The target is the HTH-type transcriptional regulator CueR from Gammaproteobacteria.

Target sequence: MNIGEAAKLTGLSDKTLRYYESIGLVSAKRSSNGYRLYTDKQIDELHFLASARQTGFTLDECKALLALLRDTNRHSRDVKAFVTDKLTKLDSQIAALSKMKQSLEQLSSRCNDNDDSQCAIIEGLSSNTLCSKEENNE

Starting binder sequence: SKVSPALRKLYEGMAESLKEKGNPAAEELEKLLEQDADLDVFLKFFDKNNIDFDDFDDPMDAFFEEEEKE

Modelled complex:
Amino acid sequence: MNIGEAAKLTGLSDKTLRYYESIGLVSAKRSSNGYRLYTDKQIDELHFLASARQTGFTLDECKALLALLRDTNRHSRDVKAFVTDKLTKLDSQIAALSKMKQSLEQLSSRCNDNDDSQCAIIEGLSSNTLCSKEENNE
Amino acid sequence: SKVSPALRKLYEGMAESLKEKGNPAAEELEKLLEQDADLDVFLKFFDKNNIDFDDFDDPMDAFFEEEEKE
Repeated sequence: MNIGEAAKLTGLSDKTLRYYESIGLVSAKRSSNGYRLYTDKQIDELHFLASARQTGFTLDECKALLALLRDTNRHSRDVKAFVTDKLTKLDSQIAALSKMKQSLEQLSSRCNDNDDSQCAIIEGLSSNTLCSKEENNE
Repeated sequence: SKVSPALRKLYEGMAESLKEKGNPAAEELEKLLEQDADLDVFLKFFDKNNIDFDDFDDPMDAFFEEEEKE
């Protein structure tokens, strides 16, 4: 299967497939004319990578995870541990984003079209009071 | 594993782009290139700094122009 067909099947761009080869993630076979050919196994690996990237795994994490999946002797327990660590990281990211959203909501609610001539959003961002991303005191 | 000469040039272009954006990670990337670091070190660096290759269209376009002449 050529690079154009592989891109279509996996939803990845030609640019992405070439980069994945350059970093040793998934290396295409070469035809007698030098064109890239992907085996069915490699297409399955690319589908896995596309899904993992959509889920929020970085390329470094994807490389480690793909190596685990290729090593049948360490398949289930090591993969579960890897995903569990990623879930913990995601929980921390969600908490940080939620706190950021809450701060912006507070600033937005303080800056209304009333008789108040000051905009709390502008003042807070300028003066670094409670509008900064800062720490979690309540 | 070692970084190929072509991939090294791509990462050098990424470092220049980060520097133009004022991202302090540019200095660390340049240091890794100078030390001839292994690929895994670069991938961990990109993960730690939330750097994605998709954010570097210009260096990637130059990289692919060299390959498109098959």

All structures and binding effects described here, however plausible, are computed predictions rather than measurements.

## Design 1: L39I/E67D

The replacements alter binder L39 in helix 3 and E67 in helix 4, whose contacts are unknown because the starting binder cannot be placed reliably on CueR. Together they are expected to enhance affinity, and this design becomes the baseline for comparison and further replacements. I39 packs against target I23, and D67 forms salt bridges with target R18 and R36. Both the hydrophobic fit and the charge pairing could help, but their effects cannot be separated.

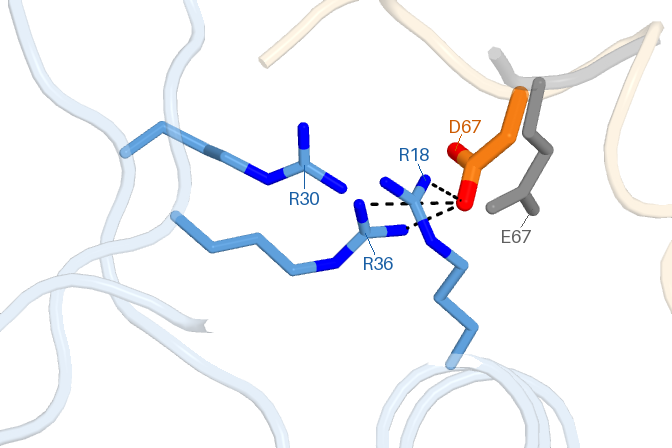
E67D with target R18, R30 and R36, showing the old side chain in gray, the new one in orange and target residues in blue. Only one of the repeated predictions is pictured each time, with dashes for its possible hydrogen bonds; the text goes by what most predictions agree on, which may be fewer bonds.

## Design 2: D52A/D54E

In a binder loop, D52 has no stable target contact and D54 only grazes target T16. Replacing both is expected to enhance affinity, giving a new baseline. A52 brushes target R53, while E54 forms a salt bridge with it, plausibly because glutamate reaches farther than aspartate. Elsewhere, binder E70 pairs with target R30. Binder D40 loses an unfavorable approach to target D60 and binder K44 stops packing there, while binder D47 comes close to the like charges of target D60 and E61.

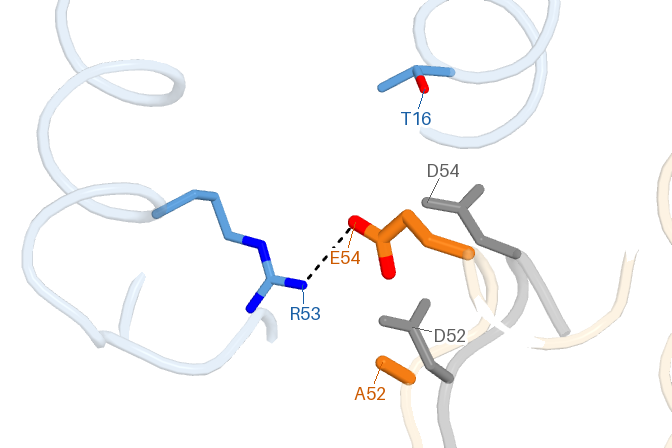
D52A/D54E with target T16 and R53.

## Design 3: Y11W/D47R

Binder Y11 in helix 1 hydrogen-bonds to and packs against target Y19; D47 in helix 3 does the same with target T58. A large reduction in affinity is expected, so the baseline stands. No reliable binding arrangement emerges. Although arginine might complement nearby target D60 and E61, the replacements remove two hydrogen-bonding groups and add bulk, which may outweigh that benefit.

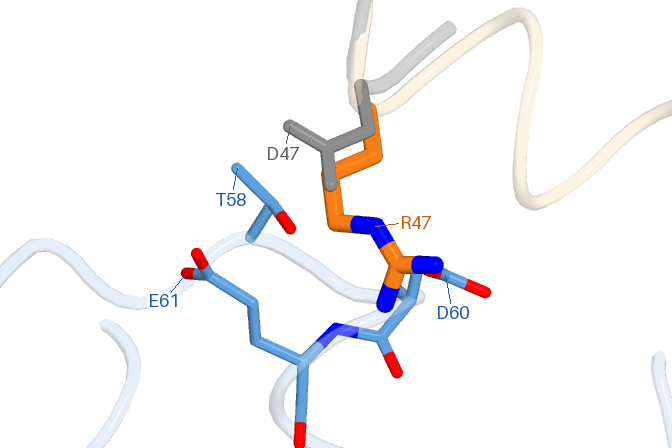
D47R overlaid on the baseline pose, with target T58, D60 and E61.

## Design 4: L7F/E70W

Binder L7 in helix 1 rests against target Y19, S22 and I23, and the terminal E70 pairs with target R30. This design is expected to reduce affinity sharply and is set aside. Its position on CueR is uncertain. Phenylalanine may fit the leucine site poorly, and tryptophan cannot keep the salt bridge.

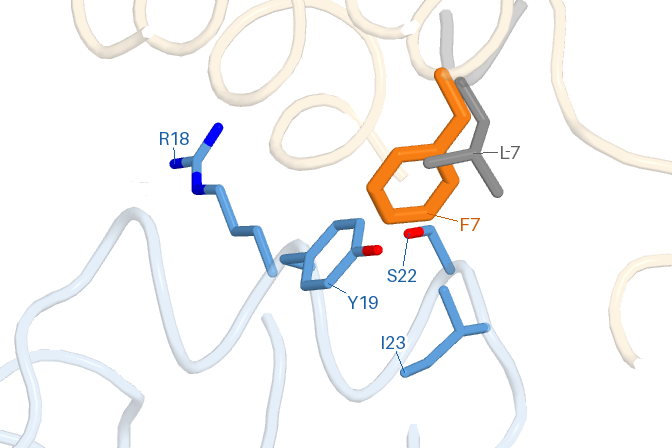
L7F overlaid on the baseline pose, with target R18, Y19, S22 and I23.

## Design 5: L10K/A52L

Binder L10 in helix 1 packs against target Y19, while A52 lightly contacts target R53. Expected affinity falls steeply, leaving the baseline unchanged. New contacts cannot be assigned, but a charged lysine may be a poor substitute for leucine's nonpolar packing. The larger residue at binder position 52 could also contribute.

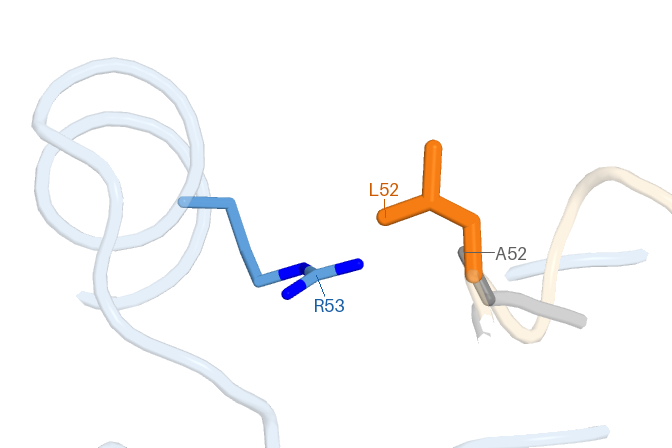
A52L overlaid on the baseline pose, with target R53.

## Design 6: D47G/A52N

These replacements affect binder D47, the hydrogen-bond partner of target T58, and A52, which borders target R53. They are expected to reduce affinity greatly and are not kept. The complex is poorly defined. Glycine removes the side chain that meets T58 and may loosen helix 3, though the role of N52 is unresolved.

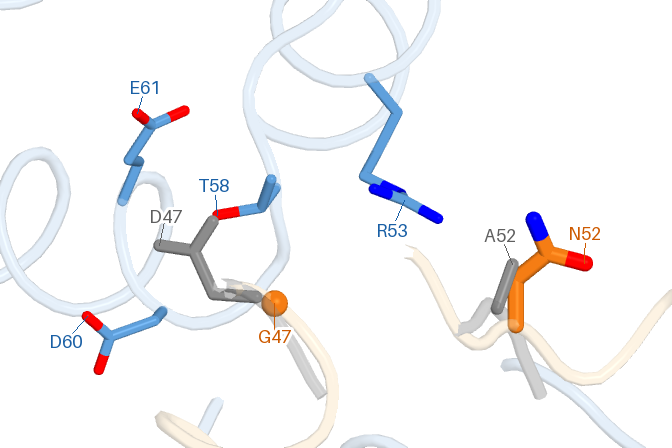
D47G/A52N overlaid on the baseline pose, with target R53, T58, D60 and E61.

## Design 7: M60P

Binder M60 in helix 4 lies against target K15. Proline here is expected to reduce affinity, so methionine stays. P60 makes no persistent target contact. Binder F53 and P59 now pack against target K15, but binder D61, F53 and F64 lose contacts with target K15, L59 and D14, respectively. Proline's short reach and constrained backbone probably disturb this patch.

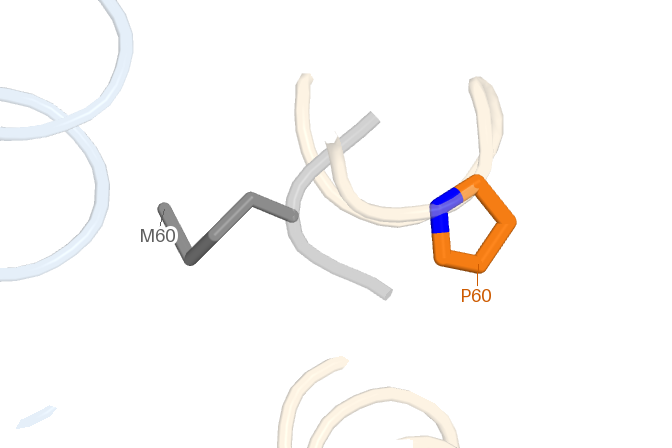
M60P, with the baseline binder overlaid on the new pose.

## Design 8: D40N

Binder D40 in helix 3 forms a salt bridge with target K63. Its replacement alone is expected to reduce affinity severely, and the baseline is retained. The binder no longer has a dependable placement. Because asparagine is similar in size but neutral, the negative charge is probably what matters.

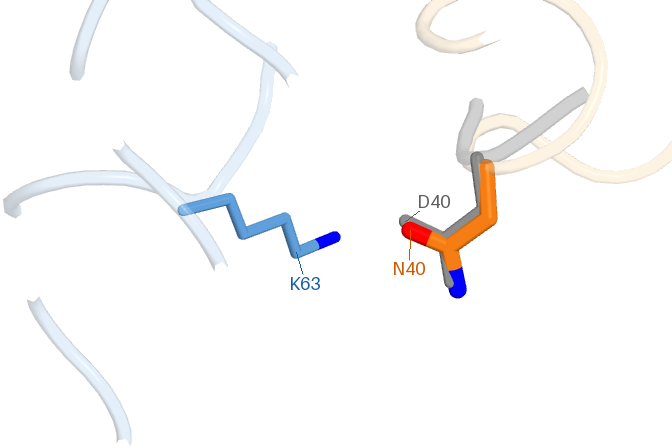
D40N overlaid on the baseline pose, with target K63.

## Design 9: K44N/E70R

Binder K44 in helix 3 and E70 form salt bridges with target D60 and R30, respectively. Much lower affinity is expected, and neither replacement carries forward. No clear binding mode is found. Asparagine removes one charge pair and arginine could make the other repulsive; either may account for the loss.

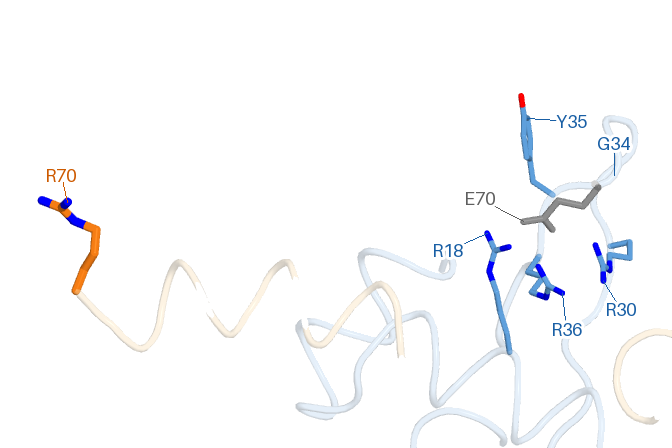
E70R overlaid on the baseline pose, with target residues including R18, R30 and R36.

## Design 10: L7K/E70D

Lysine replaces binder L7, which contacts target Y19, S22 and I23, while aspartate shortens the acid paired with target R30. The combination is expected to reduce affinity markedly and is dropped. Its contacts are uncertain. Since position 70 keeps its charge, lost hydrophobic packing at position 7 is a likely cause, although the shorter acid may also matter.

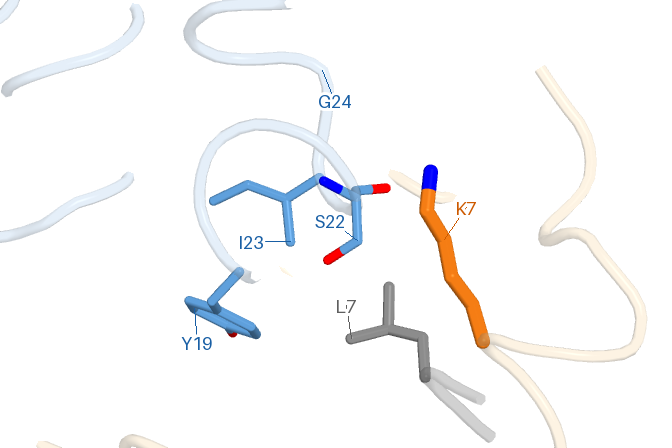
L7K overlaid on the baseline pose, with target Y19, S22, I23 and G24.

## Design 11: D61N/E70L

Binder D61 in helix 4 pairs with target K15, as E70 does with target R30. Neutralizing both is expected to reduce affinity substantially, so the baseline holds. The binder finds no convincing orientation, consistent with a need for acidic partners opposite one or both of these basic residues.

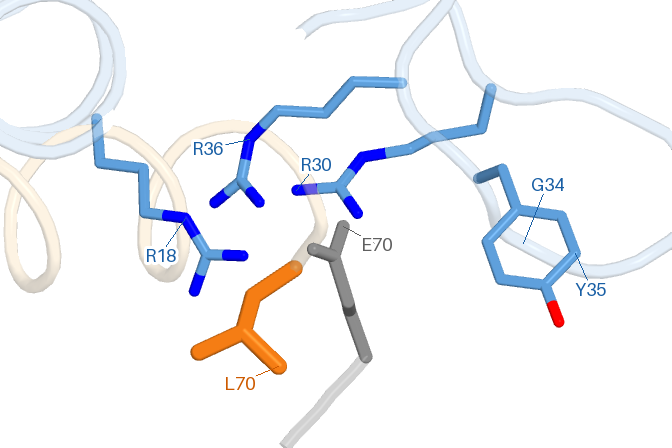
E70L overlaid on the baseline pose, with target residues including R18, R30 and R36.

## Design 12: A52F/E68Q

Binder A52 just reaches target R53, and E68 in helix 4 forms a salt bridge with target R18. Affinity is expected to drop far below that of the baseline, which remains in place. The interface cannot be modelled reliably. Glutamine's lack of charge, phenylalanine's bulk in the loop, or both may be responsible.

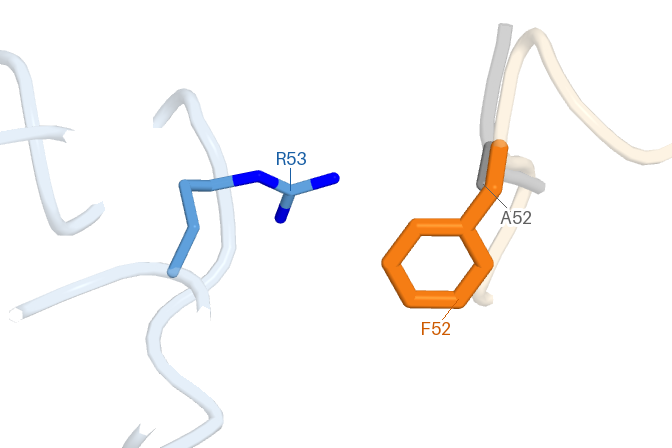
A52F overlaid on the baseline pose, with target R53.

## Design 13: F53P

Binder loop residue F53 packs against target T16, Y19, Y20 and L59. Proline is expected to enhance affinity and joins the baseline. P53 retains only the Y19 and L59 contacts, but binder E54 gains packing and a hydrogen bond with target Y20, and binder L43 now meets target L59. The smaller, rigid residue may shape the loop and let its neighbors approach the target.

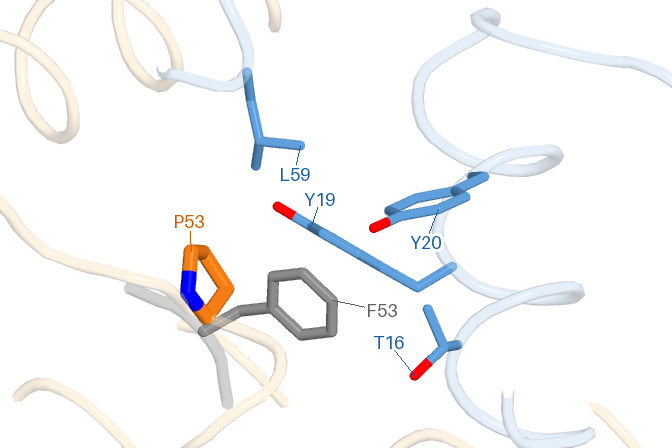
F53P with target T16, Y19, Y20 and L59.

## Design 14: Y11M/P53W

Binder Y11 hydrogen-bonds to target Y19, and P53 sits against target Y19 and L59. This pair of replacements is expected to reduce affinity strongly and is discarded. No trustworthy contacts can be identified. Methionine lacks tyrosine's ring and hydroxyl, while tryptophan may crowd a site where proline is already favored over phenylalanine.

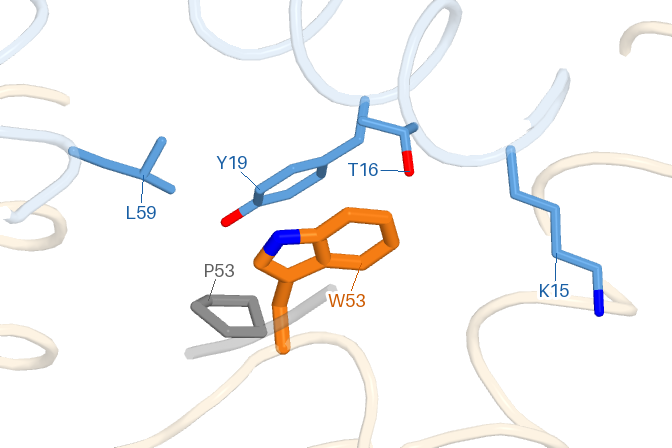
P53W with target K15, T16, Y19 and L59.

## Design 15: D47Y/E54Y

Binder D47 engages target T58, while E54 contacts target Y20, R53 and L59. With tyrosine at both positions, a major reduction in affinity is expected, and the baseline is kept. The binding geometry is unresolved. The bulky, neutral rings cannot preserve the salt bridge to R53 and may disrupt the hydrogen bonds to T58 and Y20.

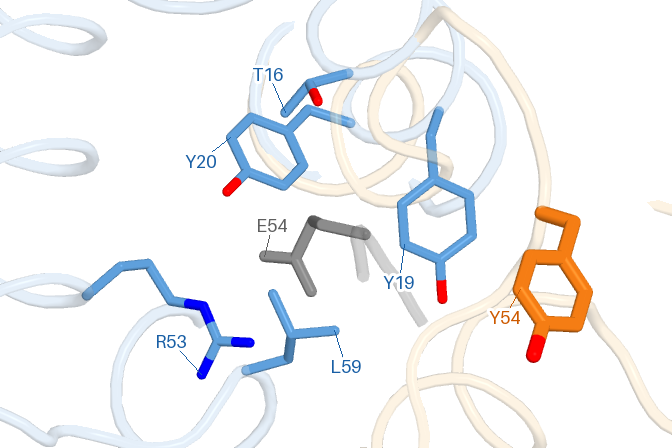
E54Y overlaid on the baseline pose, with target T16, Y19, Y20, R53 and L59.

## Design 16: L10N

Binder L10, which packs against target Y19, is here replaced alone. Asparagine is expected to reduce affinity greatly and is not adopted. N10 only skims Y19, and the binder shifts: its D47 loses the hydrogen bond to target T58 and moves away from target D60 and E61, its D40 nears the like-charged target D60, and its E54 contacts target T16. Leucine's nonpolar packing thus appears to help position the whole binder, consistent with the result for L10K/A52L.

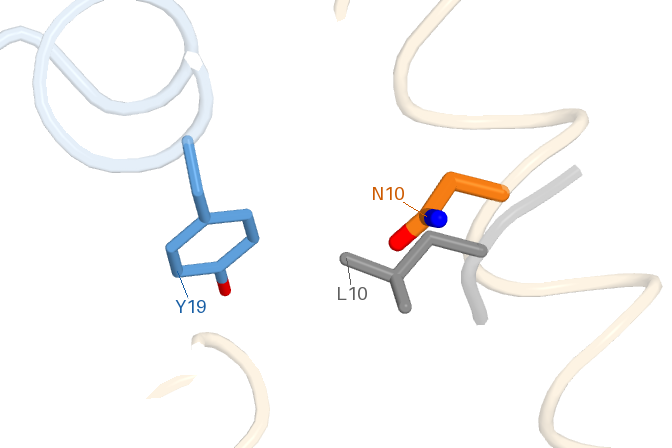
L10N with target Y19.

## Interface preferences

Design 13 is the best overall. It carries L39I/D52A/F53P/D54E/E67D, has a confidently modelled interface and is expected to have far higher affinity than the starting binder.

Final binder sequence: SKVSPALRKLYEGMAESLKEKGNPAAEELEKLLEQDADIDVFLKFFDKNNIAPEDFDDPMDAFFEEDEKE

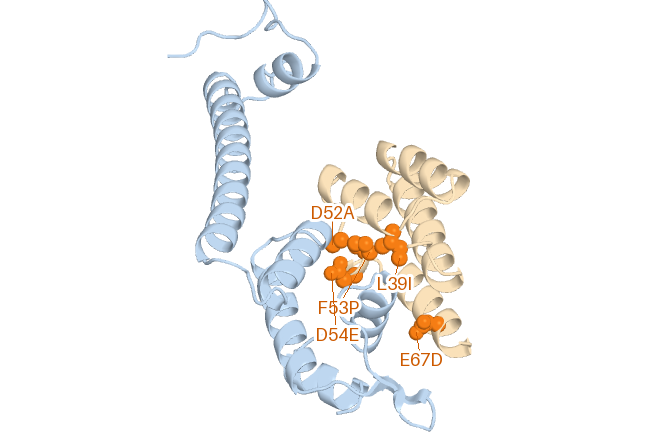
The final complex, with the target in pale blue, the binder in pale orange and side chains that differ from the start as orange spheres.

The predictions favor hydrophobic packing centered on target Y19, supplied by binder L7, L10, Y11, P53, M60 and F63, with Y11 adding a hydrogen bond. Binder I39 and L43 extend this surface to target I23 and L59, while M60 and F64 cover target K15. In the binder loop, they favor a compact proline at 53 beside a glutamate that reaches target Y20 and R53.

Around this center, they favor complementary charges: binder D40 opposite target K63, K44 opposite target D60, D61 opposite target K15, and D67 opposite target R18 and R36. Binder D47 hydrogen-bonds to target T58 despite the acids nearby.

The clearest binder changes to avoid, each predicted in isolation, are a polar asparagine at 10, loss of the charge at 40 and proline at 60. Replacing L7, Y11, D47 or E70, neutralizing other salt bridges, and adding bulk at 52 or 53 also appear unfavorable, but that evidence rests mainly on paired replacements.